# Lecture Notes: Editing an Antibody Fv Against a Glycolipid-Binding Protein

The target is a glycolipid-binding protein from Cryptosporangium; the sequence shown may be one domain of it.

Target sequence: MLELSWNRVGFGAELAVVNADRGLRAIGWTLGAAPEPYSCRYTLATDDRWATTSLEILTEGAGWSRSLRLTRQTGRDPWKVRASETGTLAGPPAGAEYPETFADALDVDIEFSPLTNTLPIRRLDLLKQPVGSEFELNVVFVELPSLAVIANSQRYAAAGDGQVGFRSGDYRVQIAVDPDGYVVDYPGLATRADR

Starting binder, an antibody Fv with heavy chain (H:) and light chain (L:), each numbered sequentially: VH: QVQLQQPGAELVMPGASVKLSCKASGYDFTTDDMHWVKQRPGEGLEWIGEIFVTMGIINDNQKFKGKATLTVDKSSSTAYMQLSSLTSEDSAVYYCARDDDGDDPDIPMAYWGQGTSVTVSS VL: DIQMTQSPSSLSASLGGKVTITCKASQDIYKAVAWYQHKPGKGPRLLIHYSSTLVPGIPSRFSGSGSGRDYSFSISNLEPVDIATYYCLQDYSPYTFGAGTKLELK

Structure prediction before any mutation:
């Protein structure tokens, strides 16, 4: 079992407990402050090739909670989306309006969570790819704290020297990772914390 | 072999509550969803809700909010549904059912209990 | 909520014949449809999931098809053991049963 933690730029943190013996099994906790204070807890699993098989996630704030379960199924409609809400949180509802738009996705991306950046890095074996290799991906993007789910087109690039290039639309960043592909420094988002 | 054991019948008074049980065996109870389904005499099947046993997260039919409360006891591999403020409309057979979630795609409500017949009498 | 309109509500058919039951969803459900057989005094039995995938152990005379909003279920070479009520279920978001079709022999 591996324990990972990050401090977010501004306010927030993430702690994850990870078993990576055969793909990923992770339990995580995050805190955030925007648009209002919330806690988040998740359970994440992949198959042995690091393609995501399930995400269970719960967010809670003052007077509200939301839950989401995502399940990828092989060879067919790959994602079932289940969402539930109690109380009122402004913004989009939990769940997906157009889940067909991410039917081909193999990775989830939990907003503000550096753990989930490791999913495509390990699935593509990106740290062993020639420098300059780029991969365009469709991911299942999970917004926090709303648990709204949308398709998101992202690019990951092999950059060498423990770096991974990341792009989404006009946004670009170089992410520092350890030899196992876990994030060490994501400029503007989070930095790995020592225990 | 997967088995879901339910009591055969419950006779209850109007205004009372009843807690129905569904004892699971033959699989890892903590890895699957448990569903509850209602059928009134002469009527069709109606989904009440599910509980995700891993985290205890409930996804339920809005029609049954305030009527049905879903819980689990992981130590006894038993799922429960409590029905409150019983009326004659609650007289029905109540089934528990589980998905088949292995490494394959989810197979919805693949295994069912025999049902518990709830009679609300004056 | 996704509505499932199941037709017909009842059927009469002869031994050895073929019947077809339909379910129409209120929106696209991407083949997330299952079909159940229900006999009095027993729990429902899953026959087909994902529109057309036959559950292991179910006879091949049961079949399903469809996509989008329109789904069909058929039984060929009808046998007396097929007397039951049949239900479709959408499991796309989250779960809705059709009203059921009662099958009787002539």
């Amino acid at each position: 079992m591996l324990e990972l933690s990050w401090n977010r730029v501004g306010f927030g943190a993430e702690l994850a407990v990870v078993n990576a013996d055969r793909g990923l099994r992770a339990i995580g906790w995050t805190l955030g402050a925007a648009p209002e204070p919330y806690s988040c807890r998740y359970t994440l699993a992949t198959d042995d090739r690091w393609a995501t098989t399930s995400l269970e996630i719960l967010t809670e704030g003052a007077g509200w909670s939301r839950s989401l379960r995502l399940t990828r199924q092989t060879g067919r409609d790959p994602w079932k989306v289940r969402a539930s809400e109690t109380g009122t949180l402004a913004g989009p509802p939990a769940g997906a309006e157009y889940p067909e738009t991410f039917a081909d996705a193999l990775d989830v991306d939990i907003e503000f969570s550096p753990l989930t950046n490791t999913l495509p890095i390990r699935r593509l074996d990106l740290l062993k790819q020639p420098v300059g290799s780029e991969f365009e991906l469709n991911v299942v993007f999970v917004e926090l704290p709303s648990l709204a789910v949308i398709a998101n087109s992202q690019r990951y690039a092999a950059a060498g020297d423990g770096q991974v290039g990341f792009r989404s639309g006009d946004y670009r960043v170089q992410i520092a990772v350890d030899p196992d592909g876990y994030v060490v420094d994501y400029p503007g988002l989070a930095t790995r914390a020592d225990r | 072999q997967v088995q879901l054991q339910q009591p055969g019948a419950e006779l209850v008074m109007p205004g009372a509550s009843v807690k129905l049980s569904c004892k699971a065996s033959g699989y890892d109870f903590t890895t699957d969803d448990m569903h509850w389904v209602k059928q009134r005499p002469g009527e069709g099947l109606e989904w009440i809700g599910e509980i995700f046993v891993t985290m205890g997260i409930i996804n339920d039919n809005q029609k049954f909010k305030g009527k049905a409360t879903l819980t689990v006891d992981k130590s006894s591999s038993t799922a429960y549904m409590q029905l409150s403020s019983l009326t004659s409309e609650d007289s029905a057979v109540y089934y528990c059912a589980r998905d088949d979630d292995g490494d394959d795609p989810d197979i919805p409500m693949a295994y069912w209990g025999q049902g518990t017949s709830v009679t609300v009498s004056s | 909520d996704i509505q499932m309109t199941q037709s017909p509500s009842s059927l009469s058919a002869s031994l050895g014949g073929k019947v077809t039951i339909t379910c129409k969803a209120s929106q696209d459900i991407y083949k997330a449809v299952a079909w159940y057989q229900h006999k009095p005094g027993k729990g429902p039995r899953l026959l087909i999931h994902y529109s057309s995938t036959l559950v292991p152990g179910i006879p091949s005379r049961f079949s399903g098809s469809g996509s989008g909003r329109d789904y069909s279920f058929s039984i060929s070479n009808l046998e007396p053991v097929d007397i039951a009520t049949y239900y479709c279920l959408q499991d796309y978001s989250p779960y809705t049963f059709g009203a059921g079709t009662k099958l009787e022999l002539k």

Every structure and every change in binding described here was computed from a model's view of the interface, not measured in a laboratory.

## Step 1: L:Y92W

This edit replaced a tyrosine in CDR-L3 with tryptophan, a larger aromatic. L:Tyr92 had made a backbone hydrogen bond to the target's Arg82 and packed against its Pro99.

Carrying L:Y92W, the binder was predicted to attach to the target less firmly, so the template stayed as it was. L:Trp92 packed against the target's Trp79, Lys80 and Pro99, but its hydrogen bond to Arg82 was gone. Elsewhere, H:Asp101 lost its salt bridge with target Arg69, and L:Tyr30 lost its packing on Glu100. These polar losses may have outweighed the wider aromatic contact.

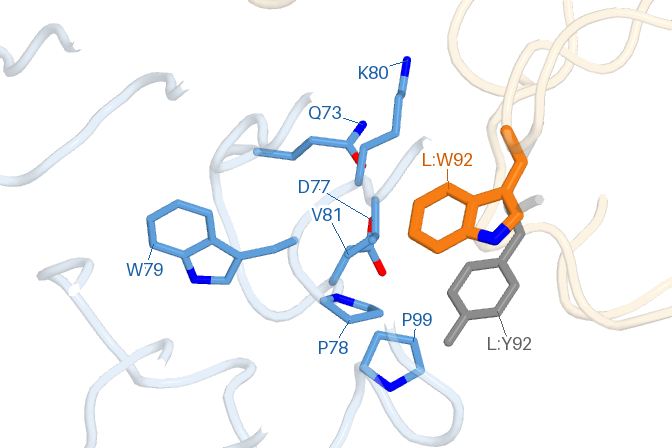
Close-up of L:Y92W, with the old side chain in gray, the new one in orange and target residues in blue, including Trp79, Lys80 and Pro99. Throughout, dashed lines are the polar contacts of just the one model drawn; only those that persist from model to model count as bonds in the text.

## Step 2: H:F52L

The next edit was in CDR-H2, where H:Phe52 had packed against the target's Arg69 and Arg82. Leucine is also nonpolar, but smaller and not aromatic.

With H:F52L, the predicted association of the binder with the target seemed to hold, and the template was kept. H:Leu52 packed on target Glu56 instead. Around it, H:Glu50 exchanged its salt bridge with Arg82 for one with Arg69, H:Asp99 gained a salt bridge with Arg69, and H:Asp106 packed on Thr71, while L:Tyr30 lost Glu100. The new charge pairs possibly made up for the smaller side chain.

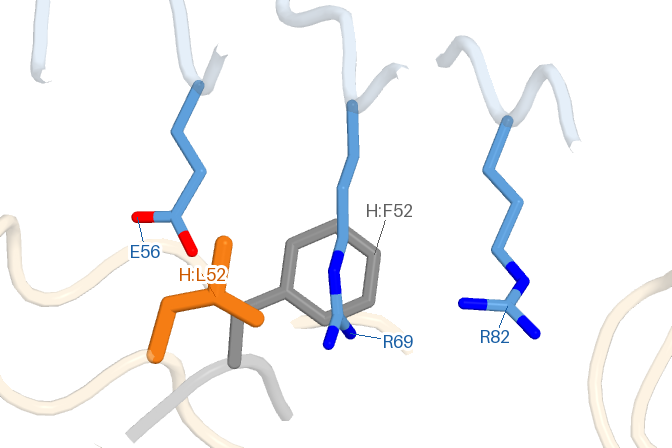
Close-up of H:F52L, with target residues Glu56, Arg69 and Arg82 drawn.

## Step 3: H:F52D

The same template residue, H:Phe52, with its packing on target Arg69 and Arg82, was now replaced by aspartate, which is short and negatively charged.

In this model, H:F52D appeared to leave the binder far worse at binding the target. The template was unchanged. The model could not place H:Asp52 reliably, so its contacts cannot be read. A likely reason is the loss of nonpolar surface, which both phenylalanine and leucine supply.

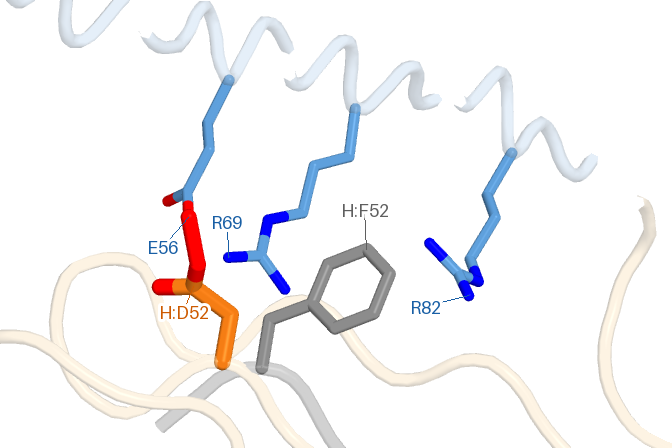
Close-up of H:F52D, with target residues Glu56, Arg69 and Arg82 drawn.

## Step 4: L:D91Y

L:Asp91, in CDR-L3, had formed a salt bridge with the target's Lys80 and a backbone hydrogen bond to Arg82. This edit put an uncharged tyrosine in its place.

Carrying L:D91Y, the binder was predicted to attach to the target much less firmly, and the edit was dropped. L:Tyr91 had no dependable position in the model. The likely cost was the negative charge facing Lys80, which tyrosine cannot replace.

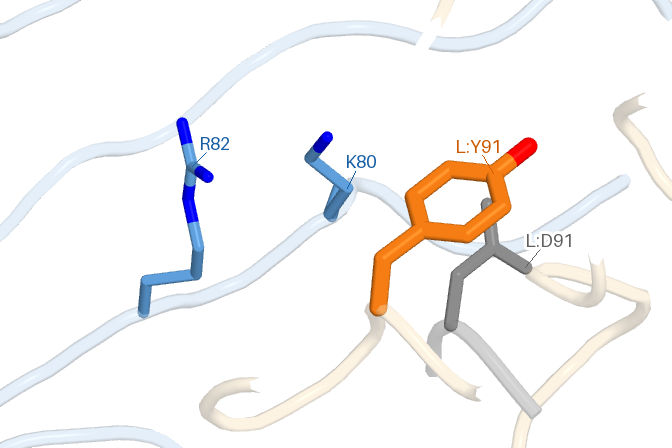
Close-up of L:D91Y, with target residues Lys80 and Arg82 drawn.

## Step 5: H:F52W

This edit returned to H:Phe52, still packed on target Arg69 and Arg82, and enlarged it to tryptophan.

With H:F52W, the association of the binder with the target was predicted to improve, and the edit joined the template. H:Trp52 packed against the target's Glu56, Ser67, Leu68 and Arg69, although H:Asp101 lost its salt bridge with Arg69. The larger aromatic surface probably helped by covering more of the target's strands.

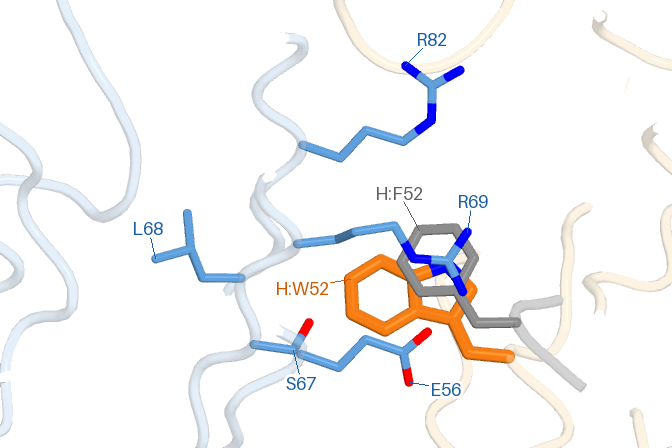
Close-up of H:F52W, with target residues Glu56, Ser67, Leu68, Arg69 and Arg82 drawn.

## Step 6: L:P94L

In the new template, L:Pro94 of CDR-L3 made only slight contact with the target's Arg82. The edit exchanged it for leucine, nonpolar but more flexible.

In this model, L:P94L appeared to leave the binder worse at binding the target, so proline stayed. L:Leu94 had no lasting contact with the target, and H:Pro105 lost its packing on Gln73. So little direct contact was at stake that the contacts explain the result poorly; loss of proline's rigidity is one possibility.

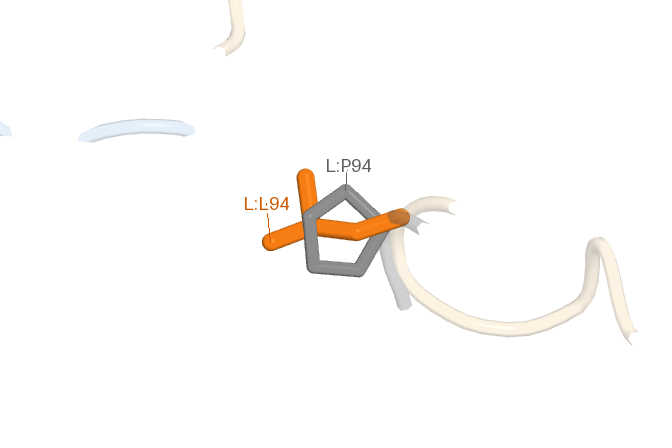
Close-up of L:P94L, with no target residue close enough to be drawn.

## Step 7: H:M55Y

H:Met55, in CDR-H2, had packed among the target's Arg41, Tyr42, Thr43 and Glu56, with a backbone hydrogen bond to Arg41. Tyrosine brought a bulkier, rigid ring.

Carrying H:M55Y, the binder was predicted to attach to the target much less firmly, and methionine was retained. The model gave no reliable placement for H:Tyr55. The ring may simply have fitted poorly where a slim, flexible chain had been.

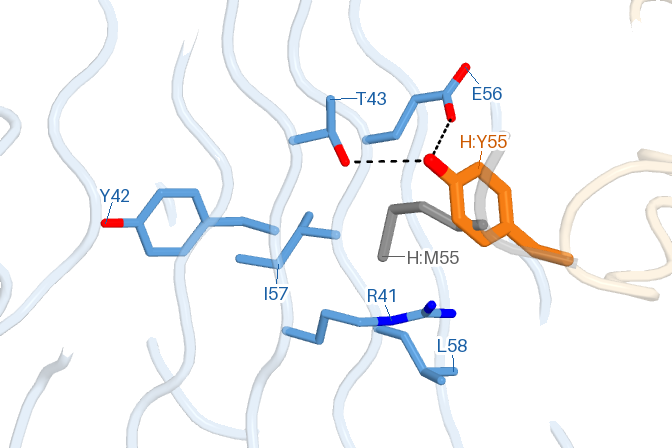
Close-up of H:M55Y, with target residues Arg41, Tyr42, Thr43, Glu56, Ile57 and Leu58 drawn.

## Step 8: H:M55G

Here H:Met55, with the same four packing partners and backbone hydrogen bond, was cut back to glycine, which has no side chain.

With H:M55G, the association of the binder with the target seemed to deteriorate in the prediction. The template did not change. H:Gly55 kept the backbone hydrogen bond to target Arg41 but lost all the packing, which is the probable reason.

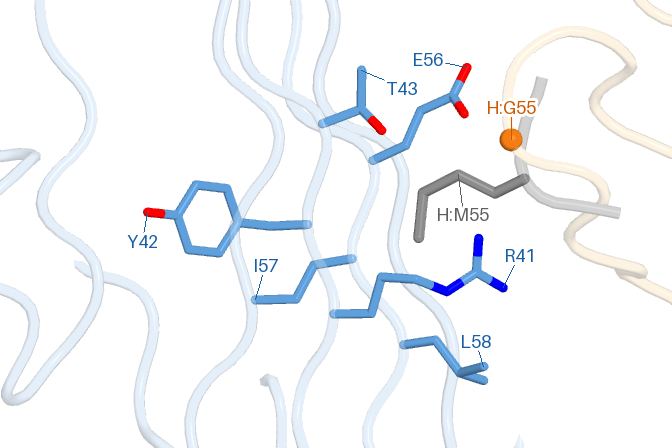
Close-up of H:M55G, with target residues Arg41, Tyr42, Thr43, Glu56, Ile57 and Leu58 drawn.

## Step 9: L:Y92H

In the current template, L:Tyr92 packed on the target's Pro99. This edit replaced it with histidine, a smaller and more polar ring.

In this model, L:Y92H appeared to leave the binder no better or worse at binding the target, and tyrosine remained. L:His92 only grazed target Val81 and Arg82. Nearby, L:Asp91 packed on Lys80 and L:Ser93 gained a hydrogen bond to the backbone of Ala83, gains that may have balanced the lost packing.

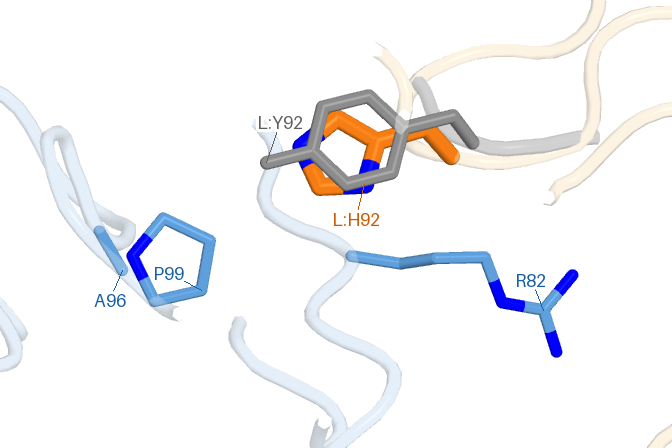
Close-up of L:Y92H, with target residues Arg82, Ala96 and Pro99 drawn.

## Step 10: H:D33E

H:Asp33, in CDR-H1, had formed a salt bridge with the target's Arg69 while lying close to Glu56, a like charge. Glutamate keeps the charge on a longer chain.

Carrying H:D33E, the binder was predicted to attach to the target less firmly, so aspartate stayed. H:Glu33 still paired with Arg69, and the contacts do not explain the decline. The extra length may have suited the site less well.

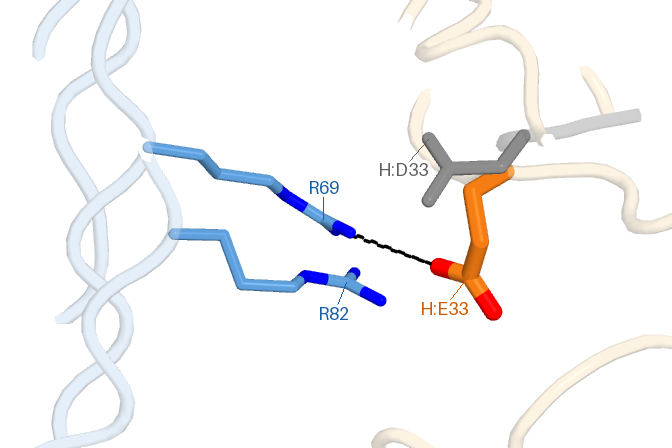
Close-up of H:D33E, with target residues Arg69 and Arg82 drawn.

## Step 11: H:D33E + L:Y50S

Two edits came together. H:Asp33 had the contacts just described, and L:Tyr50, in CDR-L2, had used its side chain to hydrogen-bond to the backbone of the target's Asp77. Serine is much smaller.

With H:D33E + L:Y50S, the association of the binder with the target was predicted to deteriorate, and neither edit was kept. H:Glu33 now bridged both Arg69 and Arg82, but L:Ser50 held no stable contact, and H:Pro105 lost Gln73. The missing tyrosine contact may have contributed, though H:D33E had already looked unfavorable alone.

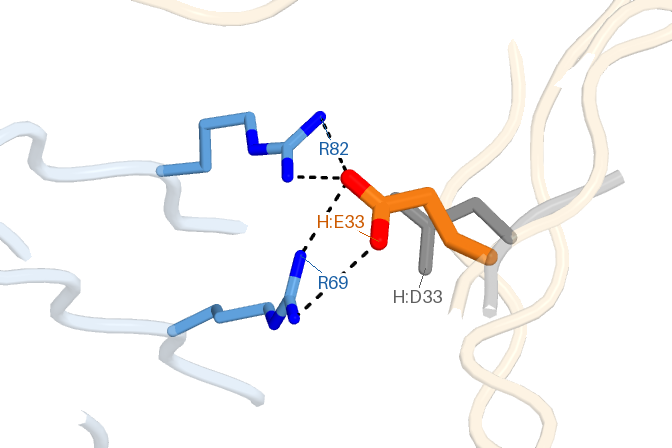
Close-up of H:D33E from this paired step, with target residues Arg69 and Arg82 drawn.

## Step 12: L:Y50Q + L:D91Y

This pair replaced L:Tyr50, hydrogen-bonded to the backbone of target Asp77, with glutamine, and L:Asp91, salt-bridged to Lys80, with tyrosine.

In this model, L:Y50Q + L:D91Y appeared to leave the binder worse at binding the target. The template stood. Neither new side chain held a stable contact, and H:Pro105 again lost Gln73. Losing the charge pair with Lys80 is a plausible cause, but the pair does not separate the two effects.

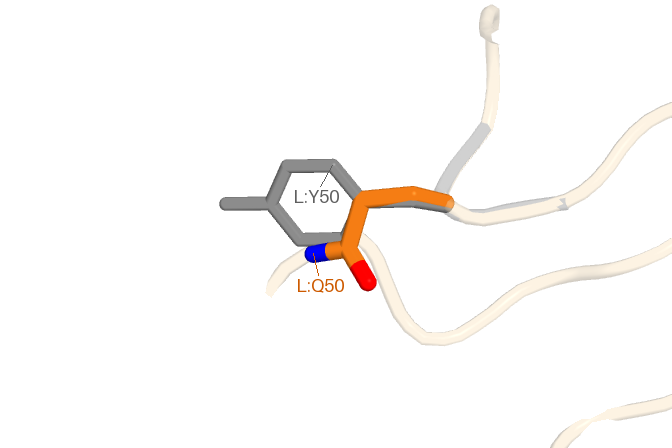
Close-up of L:Y50Q, with the old binder laid onto the new pose and no target residue close enough to be drawn.

## Step 13: H:M55W + L:Y50Q

Next, H:Met55, packed among target Arg41, Tyr42, Thr43 and Glu56, became tryptophan, while L:Tyr50, bonded to the Asp77 backbone, became glutamine.

Carrying H:M55W + L:Y50Q, the binder was predicted to attach to the target much less firmly, and both edits were dropped. Neither new residue was placed reliably. The bulk of tryptophan is a reasonable suspect, but this pair alone cannot assign the blame.

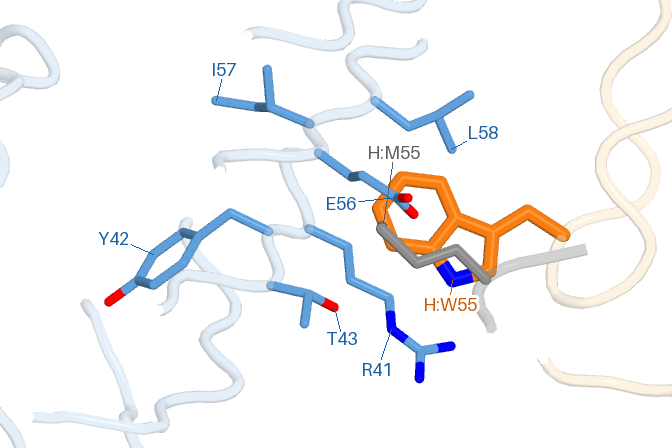
Close-up of H:M55W, with target residues Arg41, Tyr42, Thr43, Glu56, Ile57 and Leu58 drawn.

## Step 14: L:A32Y + L:Y92W

L:Ala32, in CDR-L1, had made no stable contact with the target, and L:Tyr92 had packed on Pro99. They became tyrosine and tryptophan together.

With L:A32Y + L:Y92W, the association of the binder with the target seemed to improve in the prediction, and both edits entered the template. L:Tyr32 packed on the target's Lys80, and L:Trp92 on Pro78, Trp79, Lys80 and Pro99. The added aromatic surface probably helped. L:Y92W had looked unfavorable in Step 1, but on an earlier template, and L:A32Y was never tried alone, so the credit stays shared.

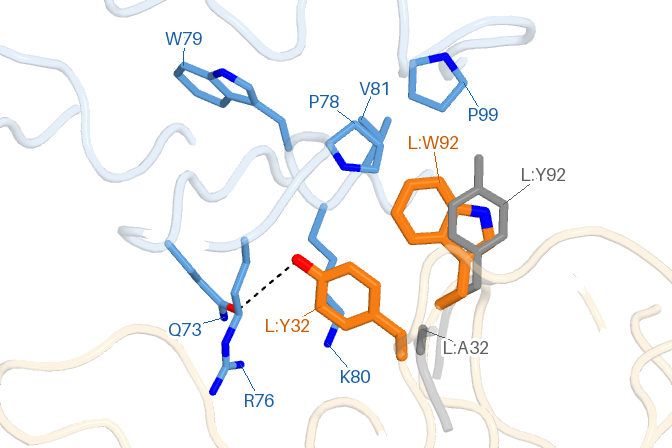
Close-up of L:A32Y and L:Y92W, with target residues including Pro78, Trp79, Lys80 and Pro99 drawn.

## Step 15: H:M55Y

H:M55Y was tried again on the updated template, where H:Met55 still packed on target Arg41, Tyr42, Thr43 and Glu56 and kept its backbone hydrogen bond to Arg41.

In this model, H:M55Y appeared to leave the binder far worse at binding the target, and the template was unchanged. H:Tyr55 packed only on Arg41 and Glu56, and H:Asn59 lost its hydrogen bond to Ser84. Several light-chain hydrogen bonds appeared, to Pro78 and Arg82, without rescuing the prediction. A poor fit for the rigid ring remains the likeliest reason.

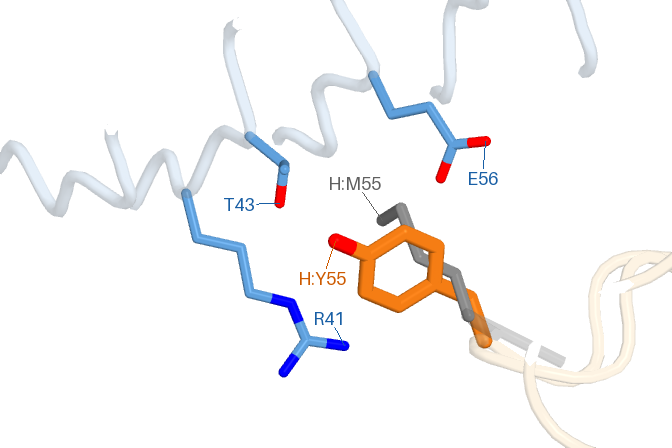
Close-up of H:M55Y, with the old binder laid onto the new pose and target residues Arg41, Thr43 and Glu56 drawn.

## Step 16: H:M55W

H:Met55, with those same contacts, was now changed to tryptophan without a companion edit.

Carrying H:M55W, the binder was predicted to attach to the target much less firmly, so methionine was kept. H:Trp55 packed on the target's Arg41, Glu56, Ile57 and Leu58, but the backbone hydrogen bond to Arg41 and the H:Asn59 bond to Ser84 were lost. New backbone hydrogen bonds to Ser84 and Arg82 did not compensate. Again, excess bulk is the probable problem.

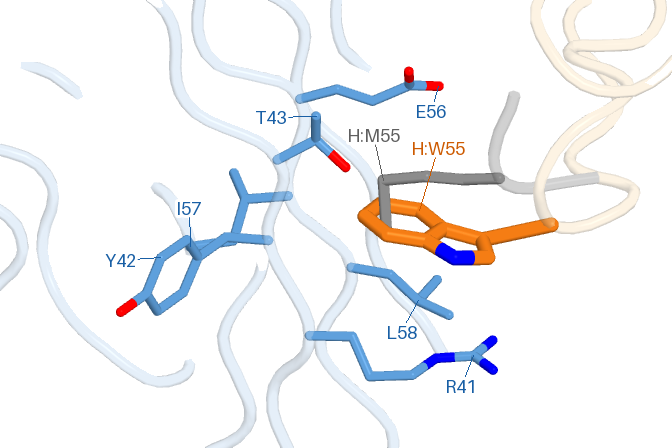
Close-up of H:M55W, with target residues Arg41, Tyr42, Thr43, Glu56, Ile57 and Leu58 drawn.

## The final design

The best design was the template from Step 14, carrying H:F52W + L:A32Y + L:Y92W. It was predicted to bind far better than the starting binder.

Final binder sequence: VH: QVQLQQPGAELVMPGASVKLSCKASGYDFTTDDMHWVKQRPGEGLEWIGEIWVTMGIINDNQKFKGKATLTVDKSSSTAYMQLSSLTSEDSAVYYCARDDDGDDPDIPMAYWGQGTSVTVSS VL: DIQMTQSPSSLSASLGGKVTITCKASQDIYKYVAWYQHKPGKGPRLLIHYSSTLVPGIPSRFSGSGSGRDYSFSISNLEPVDIATYYCLQDWSPYTFGAGTKLELK

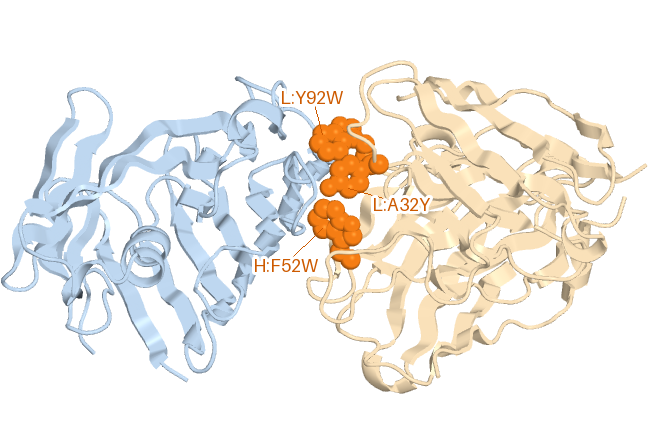
The whole final complex, with the target in pale blue, the binder in pale orange and the side chains that differ from the start as orange spheres.

## What this target wants from a binder

The predictions favored acidic side chains facing the target's basic residues. H:Asp33 paired with Arg69 and Arg82, H:Glu50 with Arg82, and L:Asp91 with Lys80. Replacing L:Asp91 with tyrosine was predicted to be costly, and even the charge-preserving change to glutamate at H:33 was unfavorable. H:Glu50 was never varied.

Position H:52 favored a broad aromatic: tryptophan ranked above phenylalanine, leucine about matched phenylalanine, and aspartate was far worse. Position H:55 favored the slim, flexible methionine. Glycine gave up its packing, and tyrosine and tryptophan were predicted to be worse still.

On the light chain, aromatics at L:32 and L:92 together suited the surface around Pro78, Trp79, Lys80 and Pro99, though their separate shares are unknown. L:Pro94 was better left alone. L:Tyr50 probably deserves keeping for its contacts with Arg76 and Asp77, but its replacements were only tried alongside other edits.

The predictions therefore advise against an acid at H:52, a bulky ring at H:55, or the loss of the acid at L:91.